Side-chain replacements in a minibinder against a J domain-containing protein

A helical surface that mixes hydrophobic and charged side chains poses a double problem: a binder must cover the former without stranding the latter away from water. The target here, a J domain-containing protein from Rhamnella rubrinervis, presents such a surface, with leucines and aromatic residues lying among lysines, carboxylates and amides. All structures and binding outcomes described are the output of models, and none has been measured.

The target sequence is: MDMDVDHYSVLGLPSGEEGAELTEKEISRAYKAKALELHPDKRPHDPNAHSNFQKLKSSYDILKDEKARKLFDYLLKVKKEQLRGQSERDAKRRKMVADLERERAAFGAKAREKKRRELQGILKRMQEQGQCKQAKWKLIRLIRRPI

The starting binder, a helical protein of 66 residues, is: DEEVDRLIKRMKGMSIDEALDAAMRAFRSIADNPDLSDEEKNRLYNRIMMGFMELVQKRKAEAENQ

Predicted structure:
């Protein structure tokens, strides 16, 4: 018996949350329909007919029993939780990248503010020395850098 | 593998409800084990399910023979 195979899908039924809501009548009806289709008498030229029919029967035996079905449904839940955890790790990685980009932008803002303060200090010293006109055009050039 | 074999043997002495609980705990423990590959996990899941199903079928046969 291969637990990688979804026993609901073997019977042609929806799996997961929709499958958990199926009644025993619905499961029995689906099995009977598939059994008629896959019966070896209707497939005399298929060398896998008996094997496929046994797989169908084995899947039905699990879903037919209330306790076995509950155990299988729990296993599907456990596997789904592992896939959800993987998706959450991917989301954490995207958030980490976004946080680093935000930190990089904040660092750039600090660098621009530090440069602005430095330039203001230079302008103030040049005004005290009477060199205001040249300092002003030089300051304008530095601020108006192409992006 | 030996822990799963011991579990299956213990399940034969349990009620159906006790065996169900033990099997569900084993699935959770296997899923949370970082040392197991996905292939190894699936192999162990299959063995536990088969052992539980064997128990269920045995109990059904006993009820029919009474």
């Amino acid at each position: 018996m291969d637990m990688d195979v979804d026993h609901y899908s073997v019977l042609g039924l929806p799996s997961g949350e929709e499958g958990a809501e199926l009644t025993e009548k619905e499961i029995s009806r689906a099995y009977k329909a598939k059994a008629l289709e896959l019966h070896p008498d209707k497939r005399p030229h298929d060398p896998n007919a008996h094997s496929n029919f046994q797989k169908l029967k084995s899947s039905y035996d699990i879903l037919k029993d209330e306790k076995a079905r509950k155990l299988f449904d729990y296993l599907l839940k456990v596997k789904k939780e592992q896939l959800r955890g993987q998706s959450e790790r991917d989301a954490k990685r995207r958030k980490m990248v976004a946080d680093l980009e935000r930190e990089r932008a904040a660092f750039g803002a600090k660098a621009r503010e530090k440069k602005r303060r430095e330039l203001q200090g230079i302008l103030k010293r040049m005004q005290e020395q009477g060199q205001c006109k040249q300092a002003k055009w030089k300051l304008i050039r530095l601020i108006r850098r192409p992006i | 593998d030996e822990e799963v074999d011991r579990l299956i043997k213990r399940m034969k002495g349990m009620s159906i409800d006790e065996a169900l609980d033990a099997a569900m705990r084993a699935f959770r423990s296997i899923a949370d084990n970082p040392d197991l590959s996905d292939e190894e996990k699936n192999r162990l899941y299959n063995r536990i399910m088969m052992g539980f199903m064997e128990l269920v079928q045995k109990r059904k046969a006993e009820a029919e023979n009474q």

Each step alters the running best, initially this binder, and is compared with it. Replacements always refer to the binder.

The first step is p.Ala23Ser + p.Ala31Ile + p.Asn46Gln + p.Met53Trp. In the binder's second helix, Ala23 touches target Leu71 and Ala31 forms a backbone hydrogen bond with target Gln82. In its third, Asn46 has no stable partner and Met53 meets target Asp61 and Ile62. Against the running best, the set raises predicted affinity and is carried forward. Ser23 stays on Leu71, Ile31 covers target Val78, Glu81 and Gln82, Gln46 reaches target Asp4, and Trp53 extends to target Asp65 and Ala68. Binder Asp38 also engages target Gln82 and Arg89, while binder Asn42 loses its bond to Asp4. Broader coverage plausibly helps, although no single replacement can be credited.

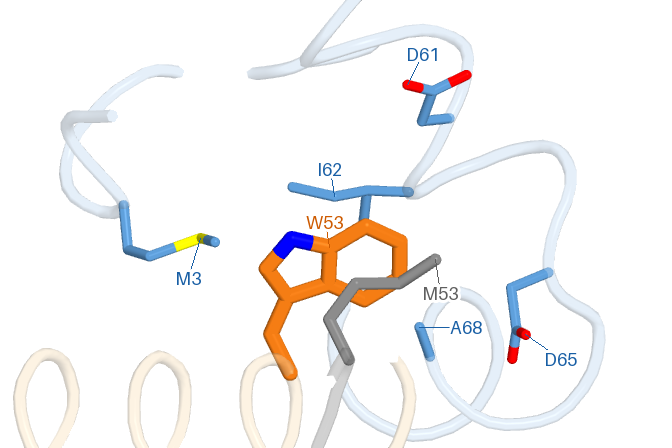
The p.Met53Trp site with target Met3, Asp61, Ile62, Asp65 and Ala68, with the old side chain gray, the new one orange and target residues blue. Only one of the repeated predictions is pictured each time, with dashes for its possible hydrogen bonds; only those that persist from model to model count as bonds in the text.

The next step is p.Ile30Val + p.Lys41Arg. Ile30, in the second helix, has no lasting target contact, and Lys41, in the third, rests against target Gln82. For this variant, predicted affinity rises, and both replacements are kept. Val30 still has no partner, and Arg41 retains Gln82 while lying near the like charge of target Arg89. These contacts do not explain the gain.

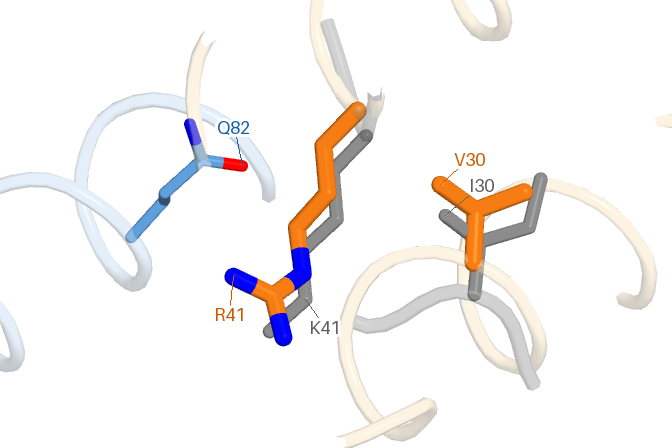
The p.Ile30Val + p.Lys41Arg replacements with target Gln82.

In p.Phe27Met + p.Arg28Asp + p.Ile31Lys + p.Gln46Met, Phe27 starts against target Leu71, Tyr74 and Leu75, and Arg28 bonds to target Tyr74 and Glu81. Ile31 covers target Val78, Glu81 and Gln82, and Gln46 touches target Met3. The model returns a loss in affinity, and the set is discarded. Met27 misses Tyr74, and the salt bridge to Glu81 passes from position 28 to Lys31, which leaves Gln82. Poorer hydrophobic coverage may be responsible.

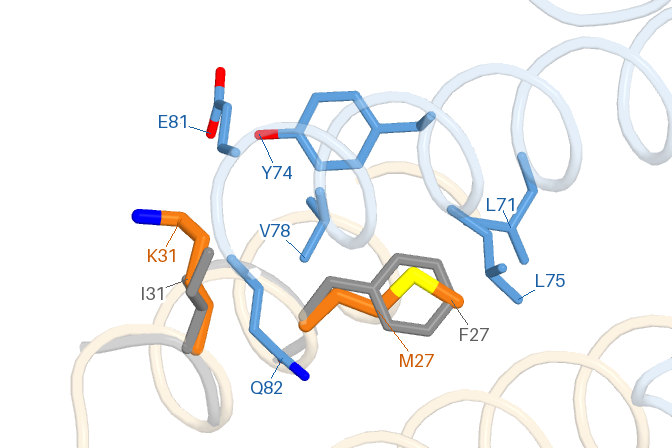
The p.Phe27Met and p.Ile31Lys sites with target Leu71, Tyr74, Leu75, Val78, Glu81 and Gln82.

The replacement p.Glu3Tyr concerns a first-helix residue with no persistent target contact. With it, affinity is expected to increase, and it joins the running best. Tyr3 has no stable partner either, so the interface offers no explanation; an effect on the binder's own fold or charge is conceivable.

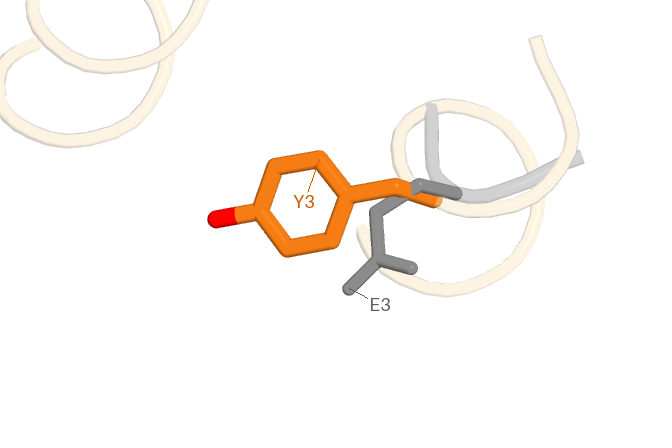
The p.Glu3Tyr site, with no target residue close enough to be drawn.

The pair p.Arg28Asp + p.Arg41Lys alters one arginine that bonds to target Tyr74 and Glu81, and another that touches target Gln82. Relative to the running best, it lowers modelled affinity and is rejected. Asp28 keeps a hydrogen bond to Tyr74 but forfeits the salt bridge, and Lys41 stays on Gln82. The pair alone cannot show which change matters.

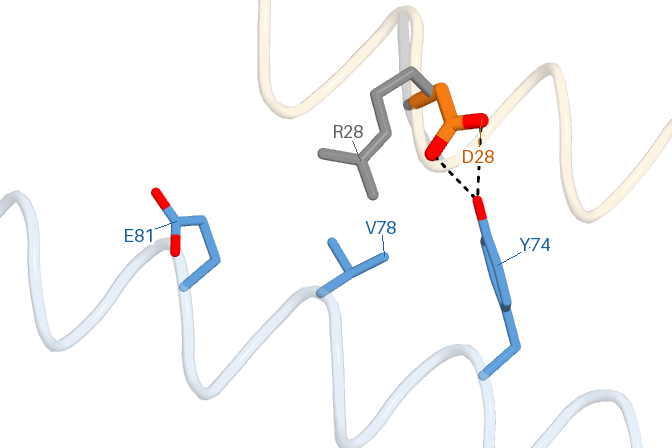
The p.Arg28Asp site with target Tyr74, Val78 and Glu81.

The following step tests p.Arg28Asp alone, at the arginine linking target Tyr74 and Glu81. Predicted affinity stays about level, and the running best is unchanged. Asp28 lies against Tyr74 and hydrogen bonds to it. The bridge to Glu81 thus seems dispensable, perhaps because water competes well for such charges.

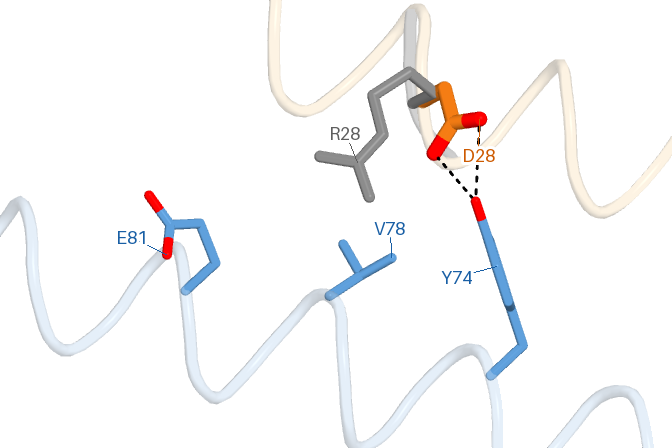
The single replacement p.Arg28Asp with target Tyr74, Val78 and Glu81.

In p.Lys9Glu + p.Arg41Lys, the first-helix Lys9 has no regular target partner, while Arg41 adjoins target Gln82. The calculation gives a loss in affinity, and neither is retained. Glu9 gains no partner and Lys41 keeps Gln82, so the contacts leave the loss unexplained.

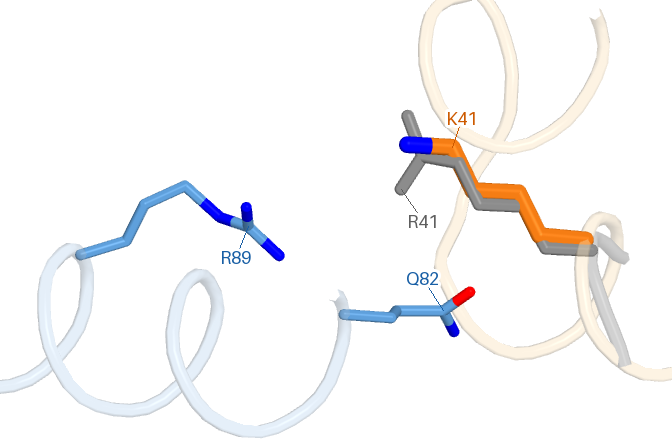
The p.Arg41Lys site with target Gln82 and Arg89.

The step p.Met24Lys + p.Gln46Met changes a second-helix methionine spanning target Lys70, Leu71 and Tyr74, and a glutamine that touches target Met3 and hydrogen bonds to target Asp4. Affinity is expected to decrease sharply, and the pair is dropped. Lys24 holds only Tyr74, and Met46 only Met3. Placing a charge beside a leucine and a lysine could be costly, as could losing the hydrogen bond.

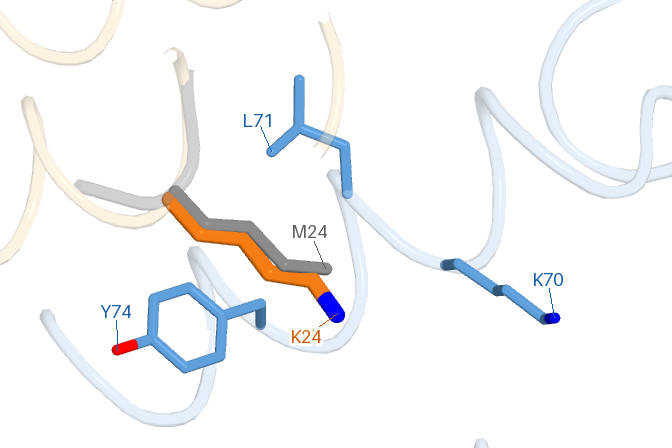
The p.Met24Lys site with target Lys70, Leu71 and Tyr74.

Next, p.Arg47Lys exchanges a third-helix residue that makes no sustained target contact. Against the running best, it lowers predicted affinity, so arginine stays. Lys47 likewise has no partner and preserves the charge, and the interface supplies no reason for the difference.

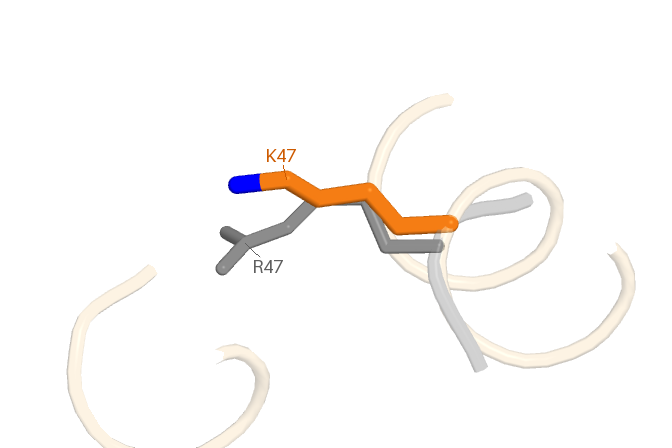
The p.Arg47Lys site, with no target residue near enough to be drawn.

In p.Ile31His + p.Arg41Lys, the outgoing isoleucine covers target Val78, Glu81 and Gln82, and the arginine also meets Gln82. For this variant, computed affinity falls, and it is set aside. His31 loses Glu81, while Lys41 keeps Gln82. A flat, polar ring may suit the surface around Val78 less well than a branched hydrocarbon.

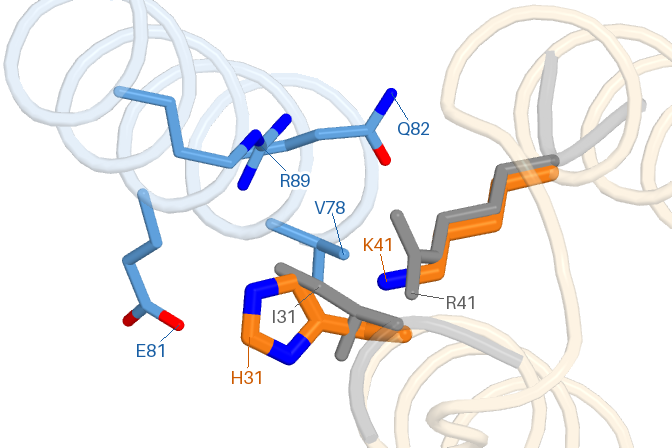
The p.Ile31His + p.Arg41Lys replacements with target Val78, Glu81, Gln82 and Arg89.

The set p.Phe27Val + p.Arg28Met + p.Asp38Trp + p.Phe52Trp involves both contact helices. Phe27 lies over target Leu71, Tyr74 and Leu75, Arg28 bonds to target Tyr74 and Glu81, Asp38 to target Gln82 and Arg89, and Phe52 meets target Lys67, Ala68 and Leu71. The prediction is a large loss in affinity, and the set is rejected. No reliable binding arrangement emerges, so new contacts cannot be read. Resizing both phenylalanines around Leu71 may spoil the fit, though the other changes could contribute.

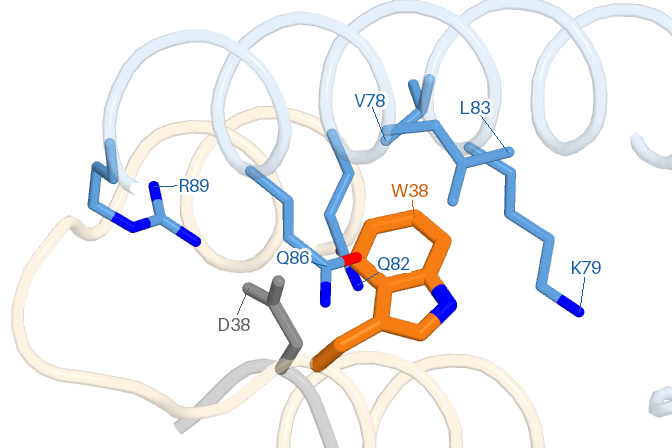
The p.Asp38Trp site, with the variant laid onto the earlier design's pose, beside target Gln82, Leu83, Gln86 and Arg89.

In p.Trp53Glu + p.Lys60His, Trp53 initially covers target Met1, Asp61, Ile62, Asp65 and Ala68, and Lys60, further along the third helix, forms a salt bridge with Asp65. Affinity is expected to decrease greatly, and neither is kept. Glu53 retains only Ile62 and hydrogen bonds to target His7, while His60 offers Asp65 a hydrogen bond in place of the bridge. Removing a broad ring and making the binder more negative beside target aspartates probably both hurt.

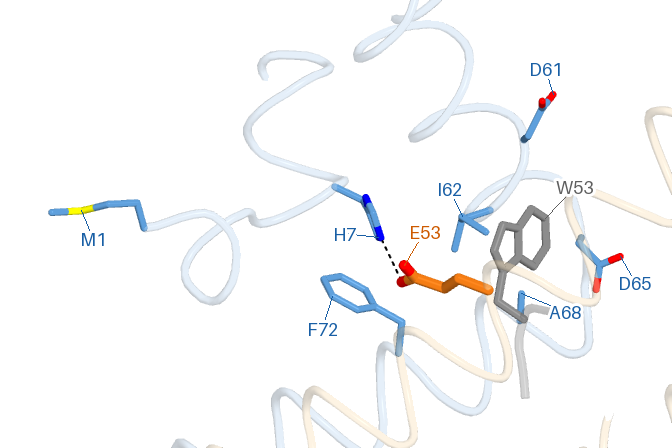
The p.Trp53Glu site with target Met1, His7, Asp61, Ile62, Asp65 and Ala68.

The pair p.Ile16Asp + p.Asp38Tyr addresses opposite ends of the site, where Ile16 leans on target Lys67 and Asp38 bonds to target Gln82 and Arg89. Relative to the running best, it greatly lowers modelled affinity and is discarded. Asp16 touches Lys67 without forming a salt bridge. Tyr38 contacts target Gln82 and Leu83, but the bridge to Arg89 disappears, as do the hydrogen bonds from binder positions 38 and 42 to Gln82. The added bulk may not repay these polar losses.

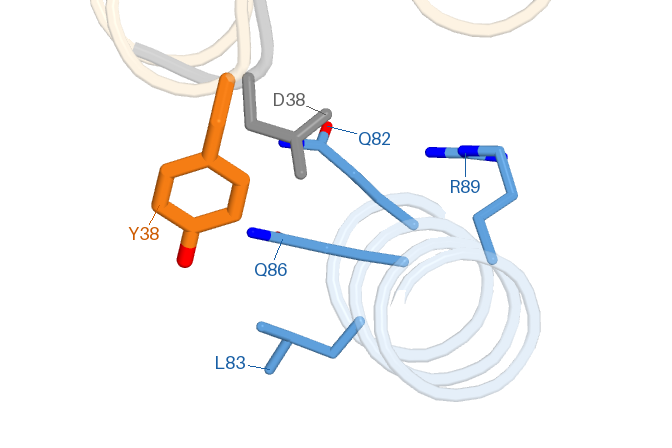
The p.Asp38Tyr site with target Gln82, Leu83, Gln86 and Arg89.

In p.Met49Ile + p.Val56Ile, both in the third helix, Met49 sits against target Met3, Leu71 and Phe72, and Val56 only grazes target Asp65. Predicted affinity falls, and the pair is not adopted. Ile49 trades Met3 for target Met1 and Leu75, and Ile56 meets target Asp65 and Ala68. However, binder Phe52 loses Ala68, and binder Asp38 and Tyr45 each give up an interaction with target Gln82, suggesting that the helix is slightly displaced.

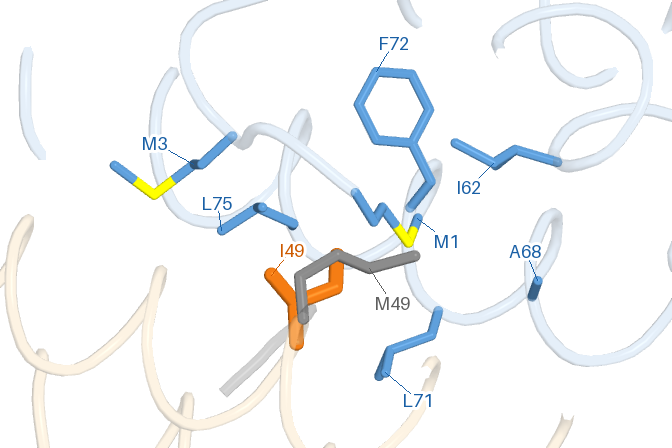
The p.Met49Ile site with target Met1, Met3, Leu71, Phe72 and Leu75.

The step p.Ile16Trp + p.Asn42Thr + p.Tyr45Arg + p.Phe52Met changes Ile16 beside target Lys67, Asn42 bonded to target Gln82, and Phe52 over target Lys67, Ala68 and Leu71. Tyr45 spans target Leu75, Val78 and Lys79 and also hydrogen bonds to Gln82. The model reports a large loss in affinity, and the set is dropped. The complex cannot be placed with confidence. Losing both aromatic rings and introducing a positive charge near Lys79 are plausible causes, neither isolated.

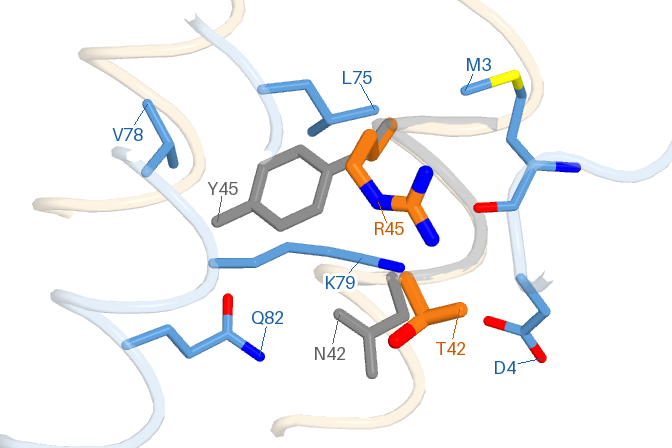
The p.Asn42Thr and p.Tyr45Arg sites, with the variant laid onto the earlier design's pose, beside target Asp4, Leu75, Val78, Lys79 and Gln82.

In p.Leu20Ala + p.Gln46Ile + p.Met50Leu + p.Lys60His, the original residues contact, respectively, target Leu71, target Met3 and Asp4, target Met1, and target Asp65. Affinity is expected to decrease steeply, and none is carried forward. The binder's position becomes uncertain. Alanine may leave a gap beside Leu71, while isoleucine cannot hydrogen bond to Asp4 through its side chain and histidine is usually uncharged.

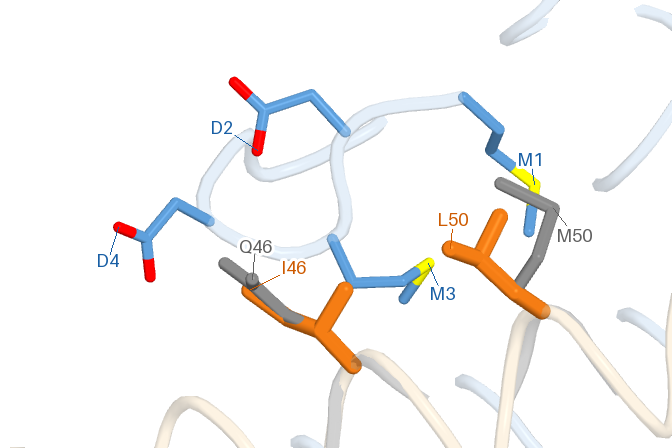
The p.Gln46Ile and p.Met50Leu sites, with the variant laid onto the earlier design's pose, beside target Met1, Asp2, Met3 and Asp4.

The set p.Ile16Val + p.Leu20Phe + p.Ile31Val + p.Phe52Met alters the hydrophobic residues facing target Lys67, Leu71, Val78 and Ala68, respectively. Against the running best, it greatly lowers predicted affinity and is rejected. The model settles on no dependable complex. Since every new residue is still nonpolar, shape seems to matter as well as hydrophobicity.

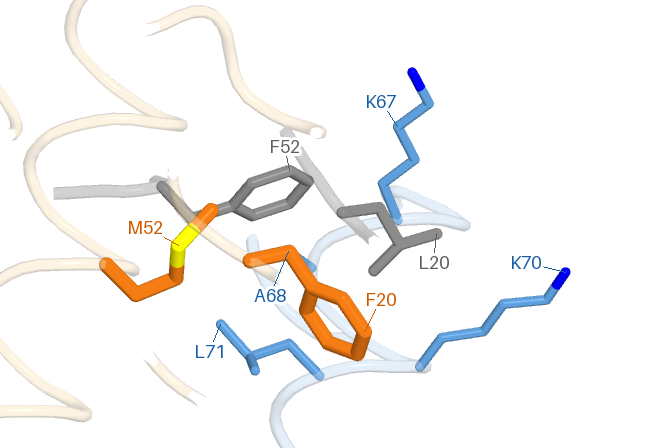
The p.Leu20Phe and p.Phe52Met sites with target Lys67, Ala68, Lys70 and Leu71.

Taken alone, p.Arg41Lys changes the residue touching target Gln82 near target Arg89. Computed affinity stays about level, and arginine is retained. Lys41 preserves the Gln82 contact. This tolerance suggests that the earlier gain may owe more to Val30, and that the losses involving Lys41 reflect its companions or the combinations. Notably, p.Arg28Asp and p.Arg41Lys are each neutral in the model but unfavorable together.

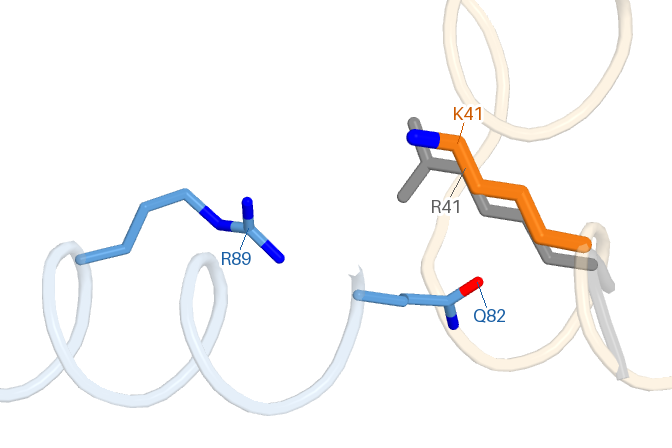
The single replacement p.Arg41Lys with target Gln82 and Arg89.

The replacement p.Ile31Lys, also alone, exchanges the side chain covering target Val78, Glu81 and Gln82. The prediction is a large loss in affinity, and isoleucine stays. Lys31 touches the same residues but forms no salt bridge, and binder Asp38 loses its backbone hydrogen bond to Gln82. An unpaired charge beside Val78 is a likely cost, consistent with the milder loss in the earlier set where Lys31 pairs with Glu81.

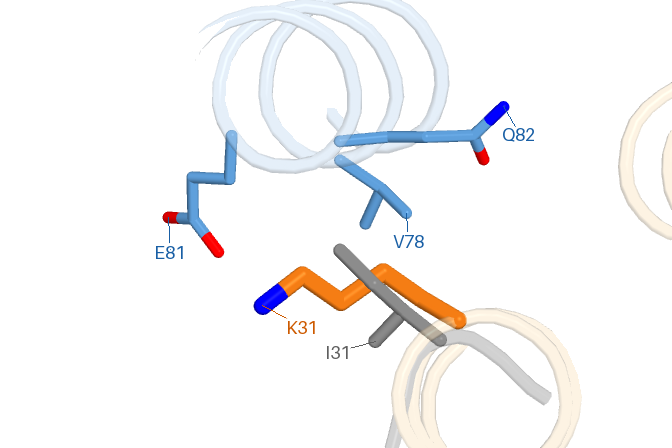
The single replacement p.Ile31Lys with target Val78, Glu81 and Gln82.

The best design overall carries p.Glu3Tyr + p.Ala23Ser + p.Ile30Val + p.Ala31Ile + p.Lys41Arg + p.Asn46Gln + p.Met53Trp. It is predicted to bind far better than the starting binder, with a confidently modelled interface.

Its sequence is: DEYVDRLIKRMKGMSIDEALDASMRAFRSVIDNPDLSDEERNRLYQRIMMGFWELVQKRKAEAENQ

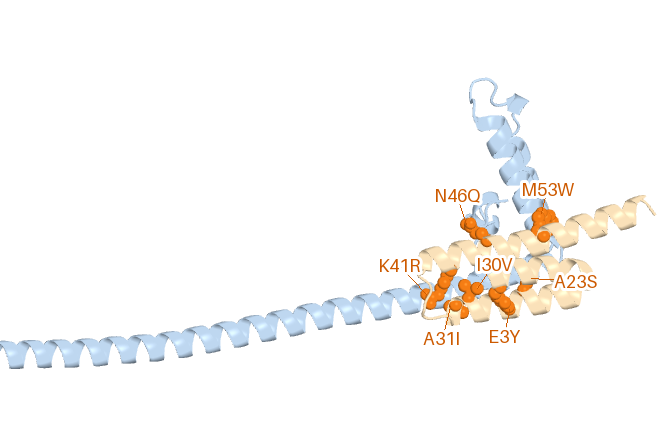
The final complex, with the target pale blue, the binder pale orange and side chains that differ from the start as orange spheres.

For this target, the predictions favor closely fitted nonpolar side chains along the helical strip from Ala68 through Leu71, Tyr74 and Leu75 to Val78. The binder supplies Leu20, Met24 and Met49, the rings of Phe27, Tyr45 and Phe52, and the branched Ile31, with Trp53 covering target Ile62. Polar partners border this core: binder Asp17 for target Lys67, Asp38 for target Gln82 and Arg89, Asn42 for target Gln82, Gln46 for target Asp4, and Lys60 for target Asp65. Most of these preferences rest on combined replacements. Binder positions 28 and 41 tolerate the tested changes singly, while Tyr3 and Arg47 are favored despite lacking stable target contacts. The clearest thing to avoid is lysine at binder position 31; the models also disfavor variants that put charges at 24, 45 or 53, resize several core residues at once, or remove the polar partners of target Asp4, Asp65 and Arg89.